# Nanobody design against a ChrR-like cupin domain

The site on this ChrR-like cupin domain-containing protein from Tremellales poses a problem of mixed chemistry. Its loops and strands present backbone groups, charges of both signs and nonpolar side chains, so a binder has to cover the greasy surface while replacing the hydrogen bonds that polar groups would otherwise make with water.

Target sequence: MPKPELEFKHLTDFAWDRKEGFAQQILAYDEETGDTTKVVSRDPGHEQHGPPQVHTDFWEEVYILSGSIYDKGLKQWFRAGSYCCRPPGMIHGPYISCPNEGVKMFVNVRYVRKSDAPDNS

Starting nanobody (VHH): QVQLQESGGGLVQAGGSLRLSCAASGYIFSRNQMGWYRQAPGKEREFVAAIGRSGTTYYADSVKGRFTISRDNAKNTVYLQMNSLKPEDTAVYYCAAQDPLDNYYEYWGQGTQVTVSS

A model of the two together, with the target as the first chain:
């Protein structure tokens, strides 16, 4: 099923999928491709302790709606209004969320089509 | 719940080869990105290799050309073929799984020790 038709709906009316220190609200989801539009929220002061992440199968675009994050790999804070585009294979993070506000991000995930998959062997 | 179990580690002389295996249990394996990470004593855990659900692979620069990641979805297993091993490859190697719907790197194996003697 492709992403469904949807009129304007306030973010507070979307269901939460909450984990420890991290939550997401899926705004639109394509069941066949996995393409996802979502808002991701990380609690104030939440720290990722694992190694940097990599995504092999999708492009990820992130726009910071509120708060800020510290990128431990880049050793730099990024505040609301910041944008990034992560092609498949980009190593990034890990992150610390702003101790006072956390961070809220608009995230778009687009899966690479098999004919378009990058060759990085 | 996903469980990951590594095997195939051991002691090998420099220039040698090892093949690591990671058996996964849980029925979302074919949708998960799989990867290998390693941690040497006193160092942070670092990325080694990843393989996507479609078979696309990525490698850390330090292992590119020497290591090959592969997966067998019928056996729920991911492999790391390690050739031309060097003493700096000595580490505990961890298998990892990432659920793309969760966008969070959650599932780790217990690790298998690889020791490369000079």
């Amino acid at each position: 099923m492709p992403k469904p038709e949807l009129e304007f709906k306030h973010l507070t009316d979307f269901a939460w999928d909450r984990k420890e220190g991290f939550a997401q609200q899926i705004l639109a989801y394509d069941e066949e491709t996995g393409d996802t539009t979502k808002v991701v929220s990380r609690d104030p002061g939440h720290e990722q302790h694992g190694p940097p992440q990599v995504h092999t199968d999708f492009w990820e675009e992130v726009y910071i709606l509120s708060g800020s994050i510290y990128d431990k790999g880049l050793k730099q804070w990024f505040r609301a209004g910041s944008y990034c585009c992560r092609p498949p294979g980009m190593i990034h993070g890990p992150y610390i969320s702003c101790p006072n506000e956390g961070v809220k991000m608009f995230v778009n995930v687009r899966y690479v089509r098999k004919s378009d998959a990058p060759d990085n062997s | 719940q996903v469980q990951l179990q590594e095997s195939g580690g051991g002691l090998v002389q420099a220039g040698g080869s090892l093949r690591l295996s990671c058996a996964a249990s849980g029925y979302i394996f074919s949708r998960n990105q799989m990867g290998w990470y390693r941690q040497a004593p006193g160092k942070e855990r670092e990325f080694v290799a990843a393989i996507g659900r479609s078979g696309t692979t990525y490698y850390a620069d330090s292992v590119k050309g020497r290591f090959t990641i592969s997966r067998d979805n019928a056996k729920n297993t991911v492999y790391l073929q390690m050739n031309s091993l060097k003493p700096e490859d000595t580490a505990v190697y961890y298998c990892a799984a990432q659920d793309p719907l969760d966008n969070y790197y959650e599932y780790w194996g217990q690790g298998t020790q690889v020791t490369v003697s000079s």

All structures and binding effects here are computed, and none has been tested by experiment. Residues are numbered sequentially along each chain, not by an antibody scheme, and all substitutions are in the binder.

The starting design is the first lead. Its Q33 in CDR1 and G52, R53 and Y58 in CDR2 gather around the target's V54–D57 loop. From the framework, Y37, R45 and W108 rest against target P51, and F47 meets target V54 and I91.

1. G52→D/D102→M replaces a CDR2 glycine whose backbone hydrogen-bonds to target T56 and a CDR3 aspartate that grazes target K19 and F22. The predicted loss is large. The variant has no reliably modeled placement, so crowding of the target loop by a side chain at 52 is only a possible cause.

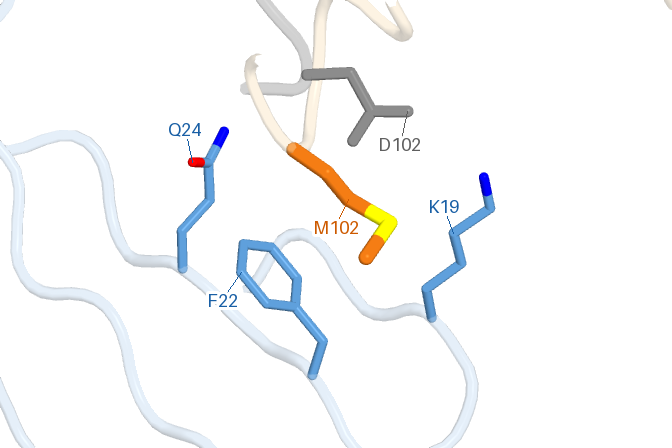
D102→M, with the old side chain in gray, the new one in orange and target K19, F22 and Q24 in blue. Only one of the repeated predictions is pictured each time, with dashes for its possible hydrogen bonds; the text counts only contacts that most of the models share.

2. A50→T/Y58→F alters CDR2, where A50 lightly touches target V54 and T56, and Y58 lies against target T56, P88 and G89. Computed binding goes down. T50 fits more closely and F58 keeps the tyrosine's partners, but the binder shifts, gaining CDR3 contacts while Q33 leaves target H55 and R53 leaves target Y111. That trade may account for the loss.

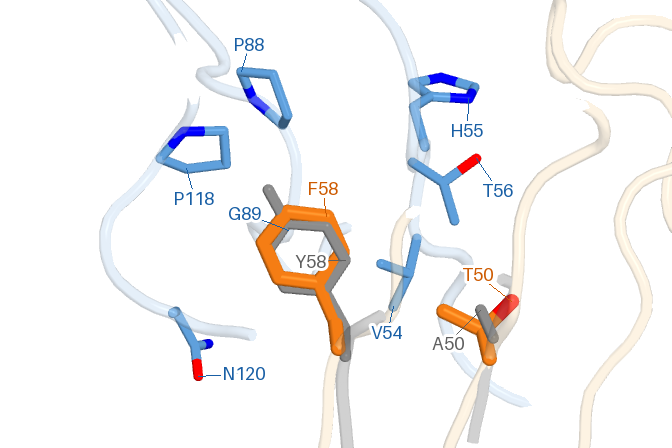
A50→T and Y58→F with target V54, T56, P88 and G89.

3. R53→K/Y104→T changes an arginine that leans on target Y111 and bonds through its backbone to target D57, plus a CDR3 tyrosine that skims target Q48 and Q53. Predicted binding is essentially unchanged, and the starting design stays the current lead. K53 keeps both contacts and adds a hydrogen bond to Y111, while T104 settles against target Q53. Another long, positive side chain appears acceptable at 53.

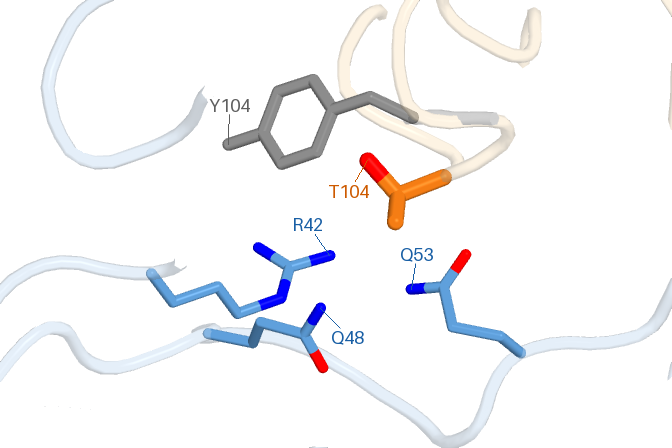
Y104→T with target R42, Q48 and Q53.

4. R53→N/Y105→T shortens the same arginine and a CDR3 tyrosine at the edge of target Q53. The result is a predicted loss. N53 retains the backbone bond to target D57 but no longer reaches Y111, and binder Q33 loses its packing against target H55. New CDR3 contacts apparently fail to compensate.

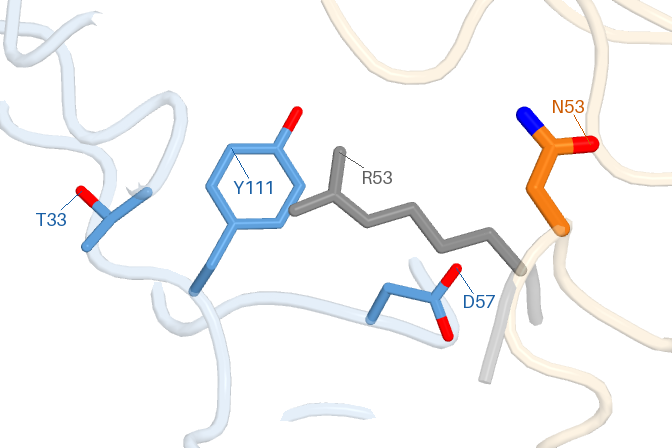
R53→N with target T33, D57 and Y111.

5. G52→V/T57→L puts a branched side chain on the glycine bonded to target T56 and replaces a CDR2 threonine with no consistent partner. Computed binding falls sharply, and no dependable complex emerges. As with aspartate, lack of room at 52 is plausible, though the leucine's effect cannot be separated.

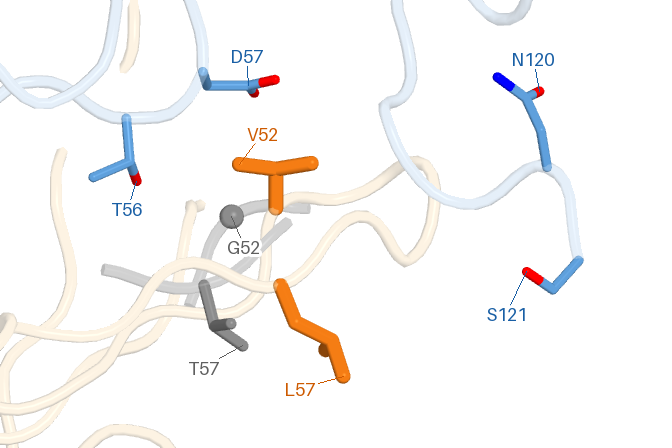
G52→V and T57→L with target T56, D57, N120 and S121.

6. G52→Y/R53→N changes the neighbors whose backbones bond to target T56 and D57. A large predicted loss follows, with the binding geometry unresolved. Acidic, branched and aromatic replacements at 52 share this result, suggesting a need for glycine's small size or backbone freedom, although each comes with a second substitution.

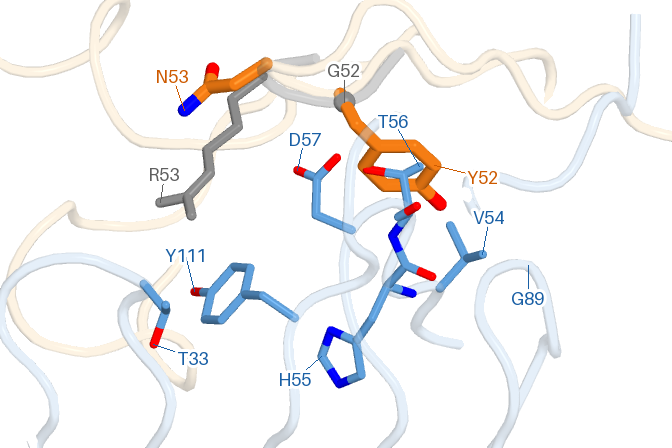
G52→Y and R53→N laid onto the current lead's pose, with target T33, T56, D57 and Y111.

7. Q33→E/D102→E acidifies the glutamine that hydrogen-bonds to target V54 and T56 and rests on H55, and lengthens the aspartate near target K19 and F22. Computed binding goes up, making this the current lead. E102 lies against K19 and F22, forms salt bridges with target K19 and R42, and hydrogen-bonds to target Q48. E33 holds H55 and T56 but gives up the V54 bond and sits near the like charge of target D57. The longer reach at 102 is therefore the likelier source of the gain.

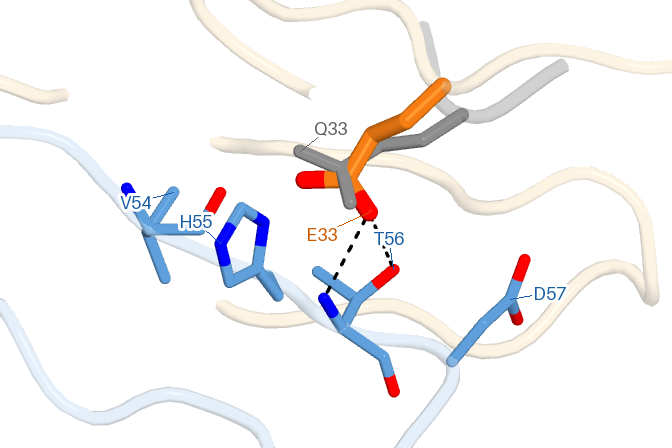
Q33→E with target V54, H55, T56 and D57.

8. R53→H/Q98→F replaces the arginine beside target Y111 and a CDR3 glutamine that hydrogen-bonds to target H55 and the V54 backbone. Predicted binding drops steeply. H53 loses Y111, F98 only brushes target Q53, and the binder shifts, breaking the salt bridge from its D99 to target K19. The rigid rings may fit poorly where flexible chains lay.

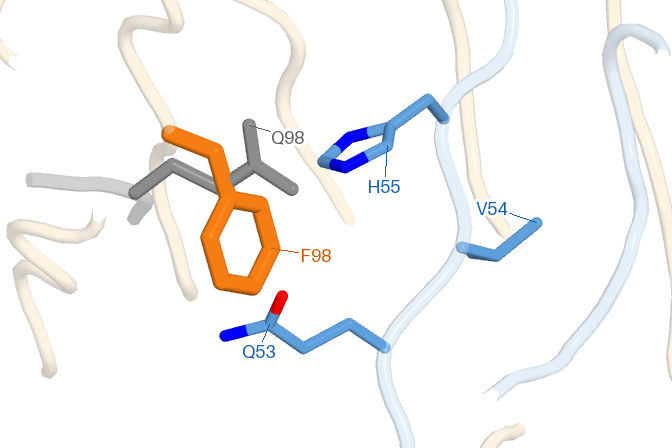
Q98→F with target Q53, V54 and H55.

9. Q98→M/N103→H changes that glutamine again, along with a CDR3 asparagine in faint contact with target K38, Q53, H55 and F58. This brings a predicted gain, and both substitutions are carried forward. M98 lies against H55 and F58, while H103 covers target T36, F58 and V109 and hydrogen-bonds to K38. Fuller coverage of this largely nonpolar patch seems to outweigh the glutamine's lost hydrogen bonds.

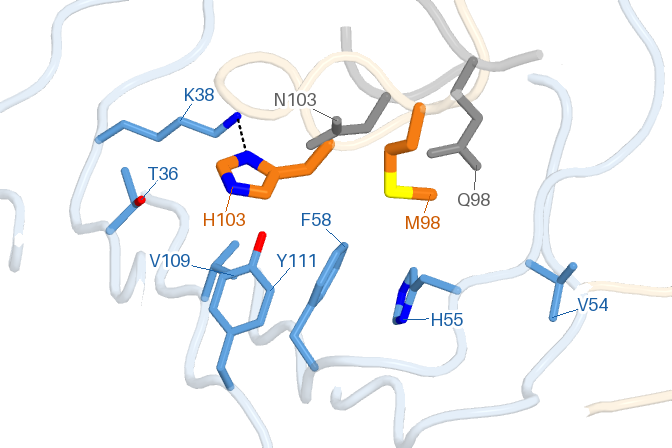
Q98→M and N103→H with target T36, K38, H55, F58 and V109.

10. L101→R/Y104→I alters CDR3, where L101 touches target Y29 and bonds through its backbone to target Q24 and K38, and Y104 now rests on target Q53. Computed binding rises, and the variant becomes the current lead. R101 keeps the backbone bonds and trades Y29 for a salt bridge with target D17, while I104 stays on Q53. The new charge pair is a likely contributor.

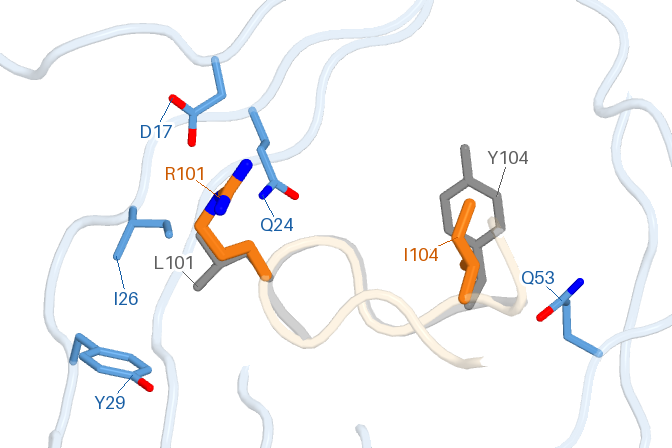
L101→R and Y104→I with target D17, Q24, Y29 and Q53.

11. M98→R/R101→G replaces the methionine against target H55 and the arginine paired with target D17. The predicted loss is large, and the model offers no trustworthy placement. Burying a charge at 98, removing the salt bridge or loosening CDR3 with glycine could each be responsible.

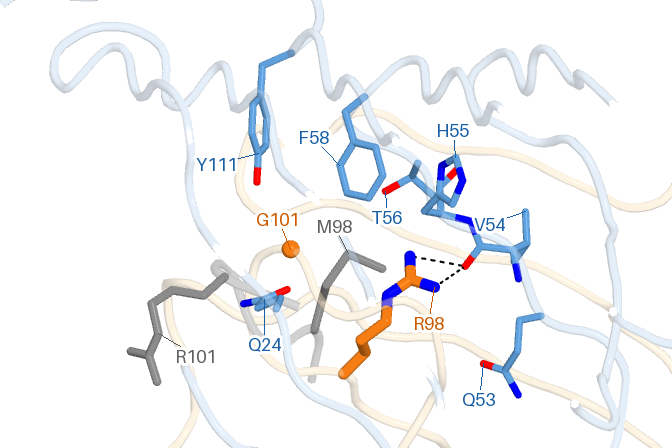
M98→R and R101→G with target Q24, H55 and F58.

12. S54→Y/E102→W changes a CDR2 serine that scarcely reaches target D57 and the glutamate that contacts target F22 and pairs with K19. Computed binding goes up, and both join the current lead. Y54 lies along target V112, R113, K114 and A117. W102 spreads across the target strand residues D17, R18, K19, F22, A23 and Q24. Broad rings can cover the carbon portions of even charged residues, which probably repays the lost salt bridge.

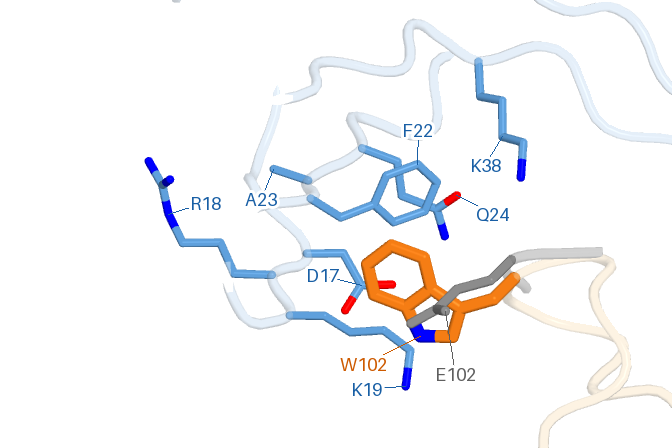
E102→W with target D17, R18, K19, F22, A23 and Q24.

13. I51→S/R53→Y replaces an isoleucine marginally touching target T56 and the arginine, which now hydrogen-bonds to the target T33 backbone and lies against D57 and Y111. The variant shows a predicted loss. S51 remains peripheral, Y53 keeps only the backbone bond to D57, and binder Y54 slips off target V112. Losing the arginine's side-chain contacts is the likely cause, though I51 may also support the loop.

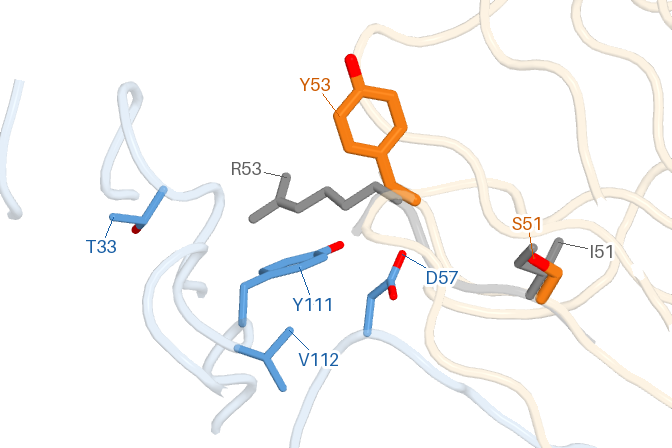
I51→S and R53→Y with target T33, D57, Y111 and V112.

14. Y54→D/W102→D puts aspartates in place of the rings covering the target's V112–A117 and D17–Q24 stretches. Computed binding declines. D54 loses the tyrosine's packing and sits near target D57. D102 forms a salt bridge with target K19 and a hydrogen bond to Q24, but lies close to target D17. Reduced coverage and like-charge repulsion probably both matter.

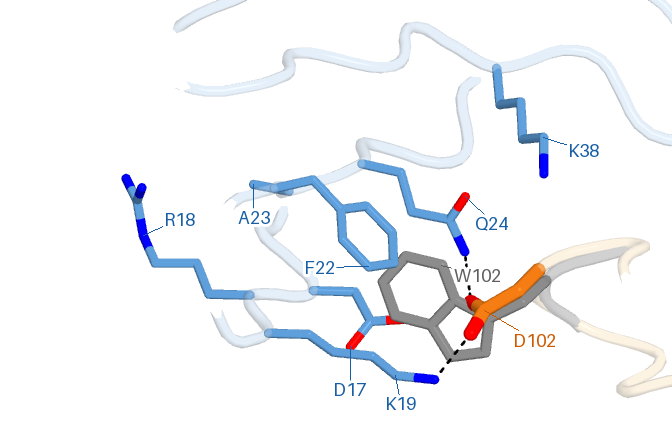
W102→D with target D17, K19, F22, Q24 and K38.

15. R53→F/Y54→I changes the arginine bonded to target T33 and the tyrosine lying along target V112–A117. A predicted loss results. F53 still contacts target D57 and Y111 but cannot donate the hydrogen bond to T33, and I54 only grazes target D57 and V112. Hydrophobicity alone seems insufficient at this pair of positions.

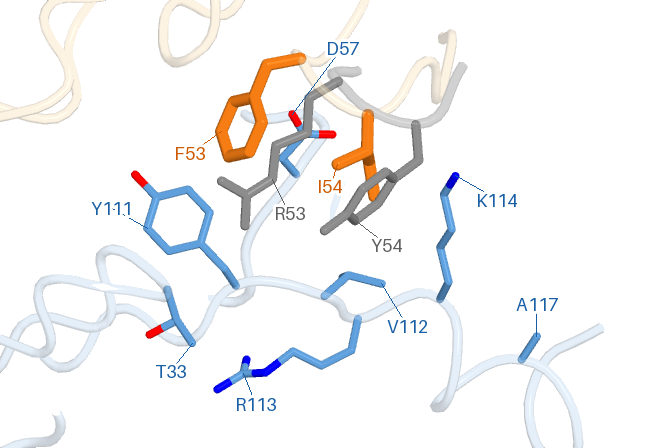
R53→F and Y54→I with target T33, D57, Y111, V112 and K114.

16. G55→D/Y58→L alters a CDR2 glycine just within reach of target P118 and the tyrosine that contacts target T56, P88 and G89 and bonds to the P88 backbone. Computed binding holds about level, and the current lead stands. D55 finds no lasting partner, L58 keeps only G89, and hydrogen bonds from binder E33 and G52 to target T56 are lost. The contacts do not explain why this costs so little.

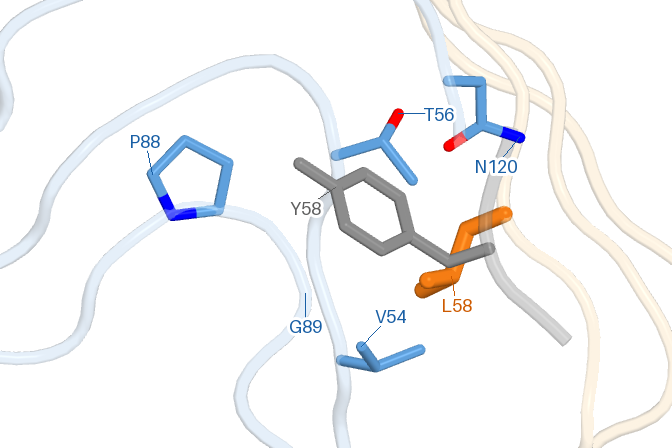
Y58→L with target T56, P88 and G89.

17. Y54→Q/Y105→H replaces the tyrosine along target V112–A117 and a CDR3 tyrosine that now rests on target V54 and bonds through its backbone to target Q53. Predicted binding falls a long way. Q54 touches only target K114, and H105 keeps the Q53 bond but exchanges packing on V54 for a hydrogen bond to its backbone. Binder E33 and Y37 also lose bonds to the target backbone at D57 and P52. Thinner packing in separate regions may loosen the whole interface.

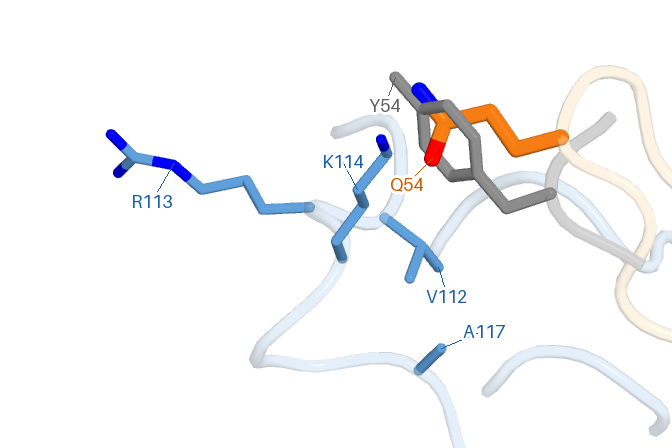
Y54→Q with target V112, R113, K114 and A117.

The best design overall is variant 12, with a confidently modeled interface and a large predicted gain over the start. It carries Q33→E/S54→Y/Q98→M/L101→R/D102→W/N103→H/Y104→I.

Final sequence: QVQLQESGGGLVQAGGSLRLSCAASGYIFSRNEMGWYRQAPGKEREFVAAIGRYGTTYYADSVKGRFTISRDNAKNTVYLQMNSLKPEDTAVYYCAAMDPRWHIYEYWGQGTQVTVSS

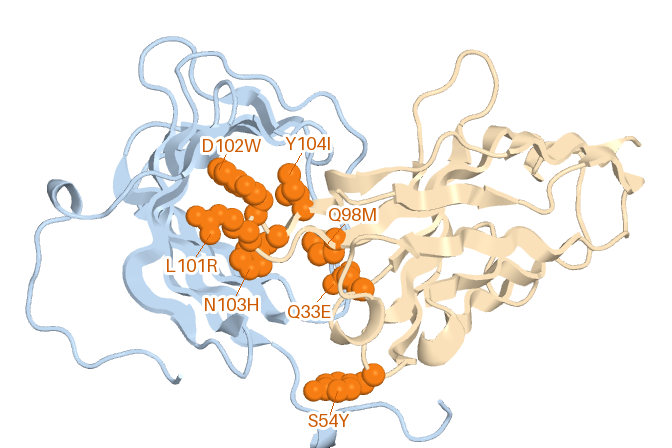
The whole final complex, with the target in pale blue, the binder in pale orange and the side chains that differ from the start as orange spheres.

The predictions favor a binder that holds the target's V54–D57 loop through hydrogen bonds and extends its packing onto the surrounding surface. Binder E33, G52 and R53 provide that hold, supported by framework Y37, R45, F47 and W108. Position 52 appears to need glycine, and 53 a long, positive side chain. Broad aromatics are favored at 54, toward target V112–A117, and at 102, over target K19 and F22. Elsewhere in CDR3, the models favor flexible, nonpolar methionine at 98 and histidine at 103 around target F58, arginine at 101 opposite target D17, and the original tyrosine at 105. Binder positions 55 and 104 look more tolerant, and the evidence at 58 is mixed.

The same predictions argue against any side chain at 52, short or ring-bearing residues at 53, phenylalanine or arginine at 98, and smaller replacements for the rings at 54, 102 and 105, including acids placed beside target D57 or D17. Because every variant pairs its substitutions, these preferences for single positions remain inferences.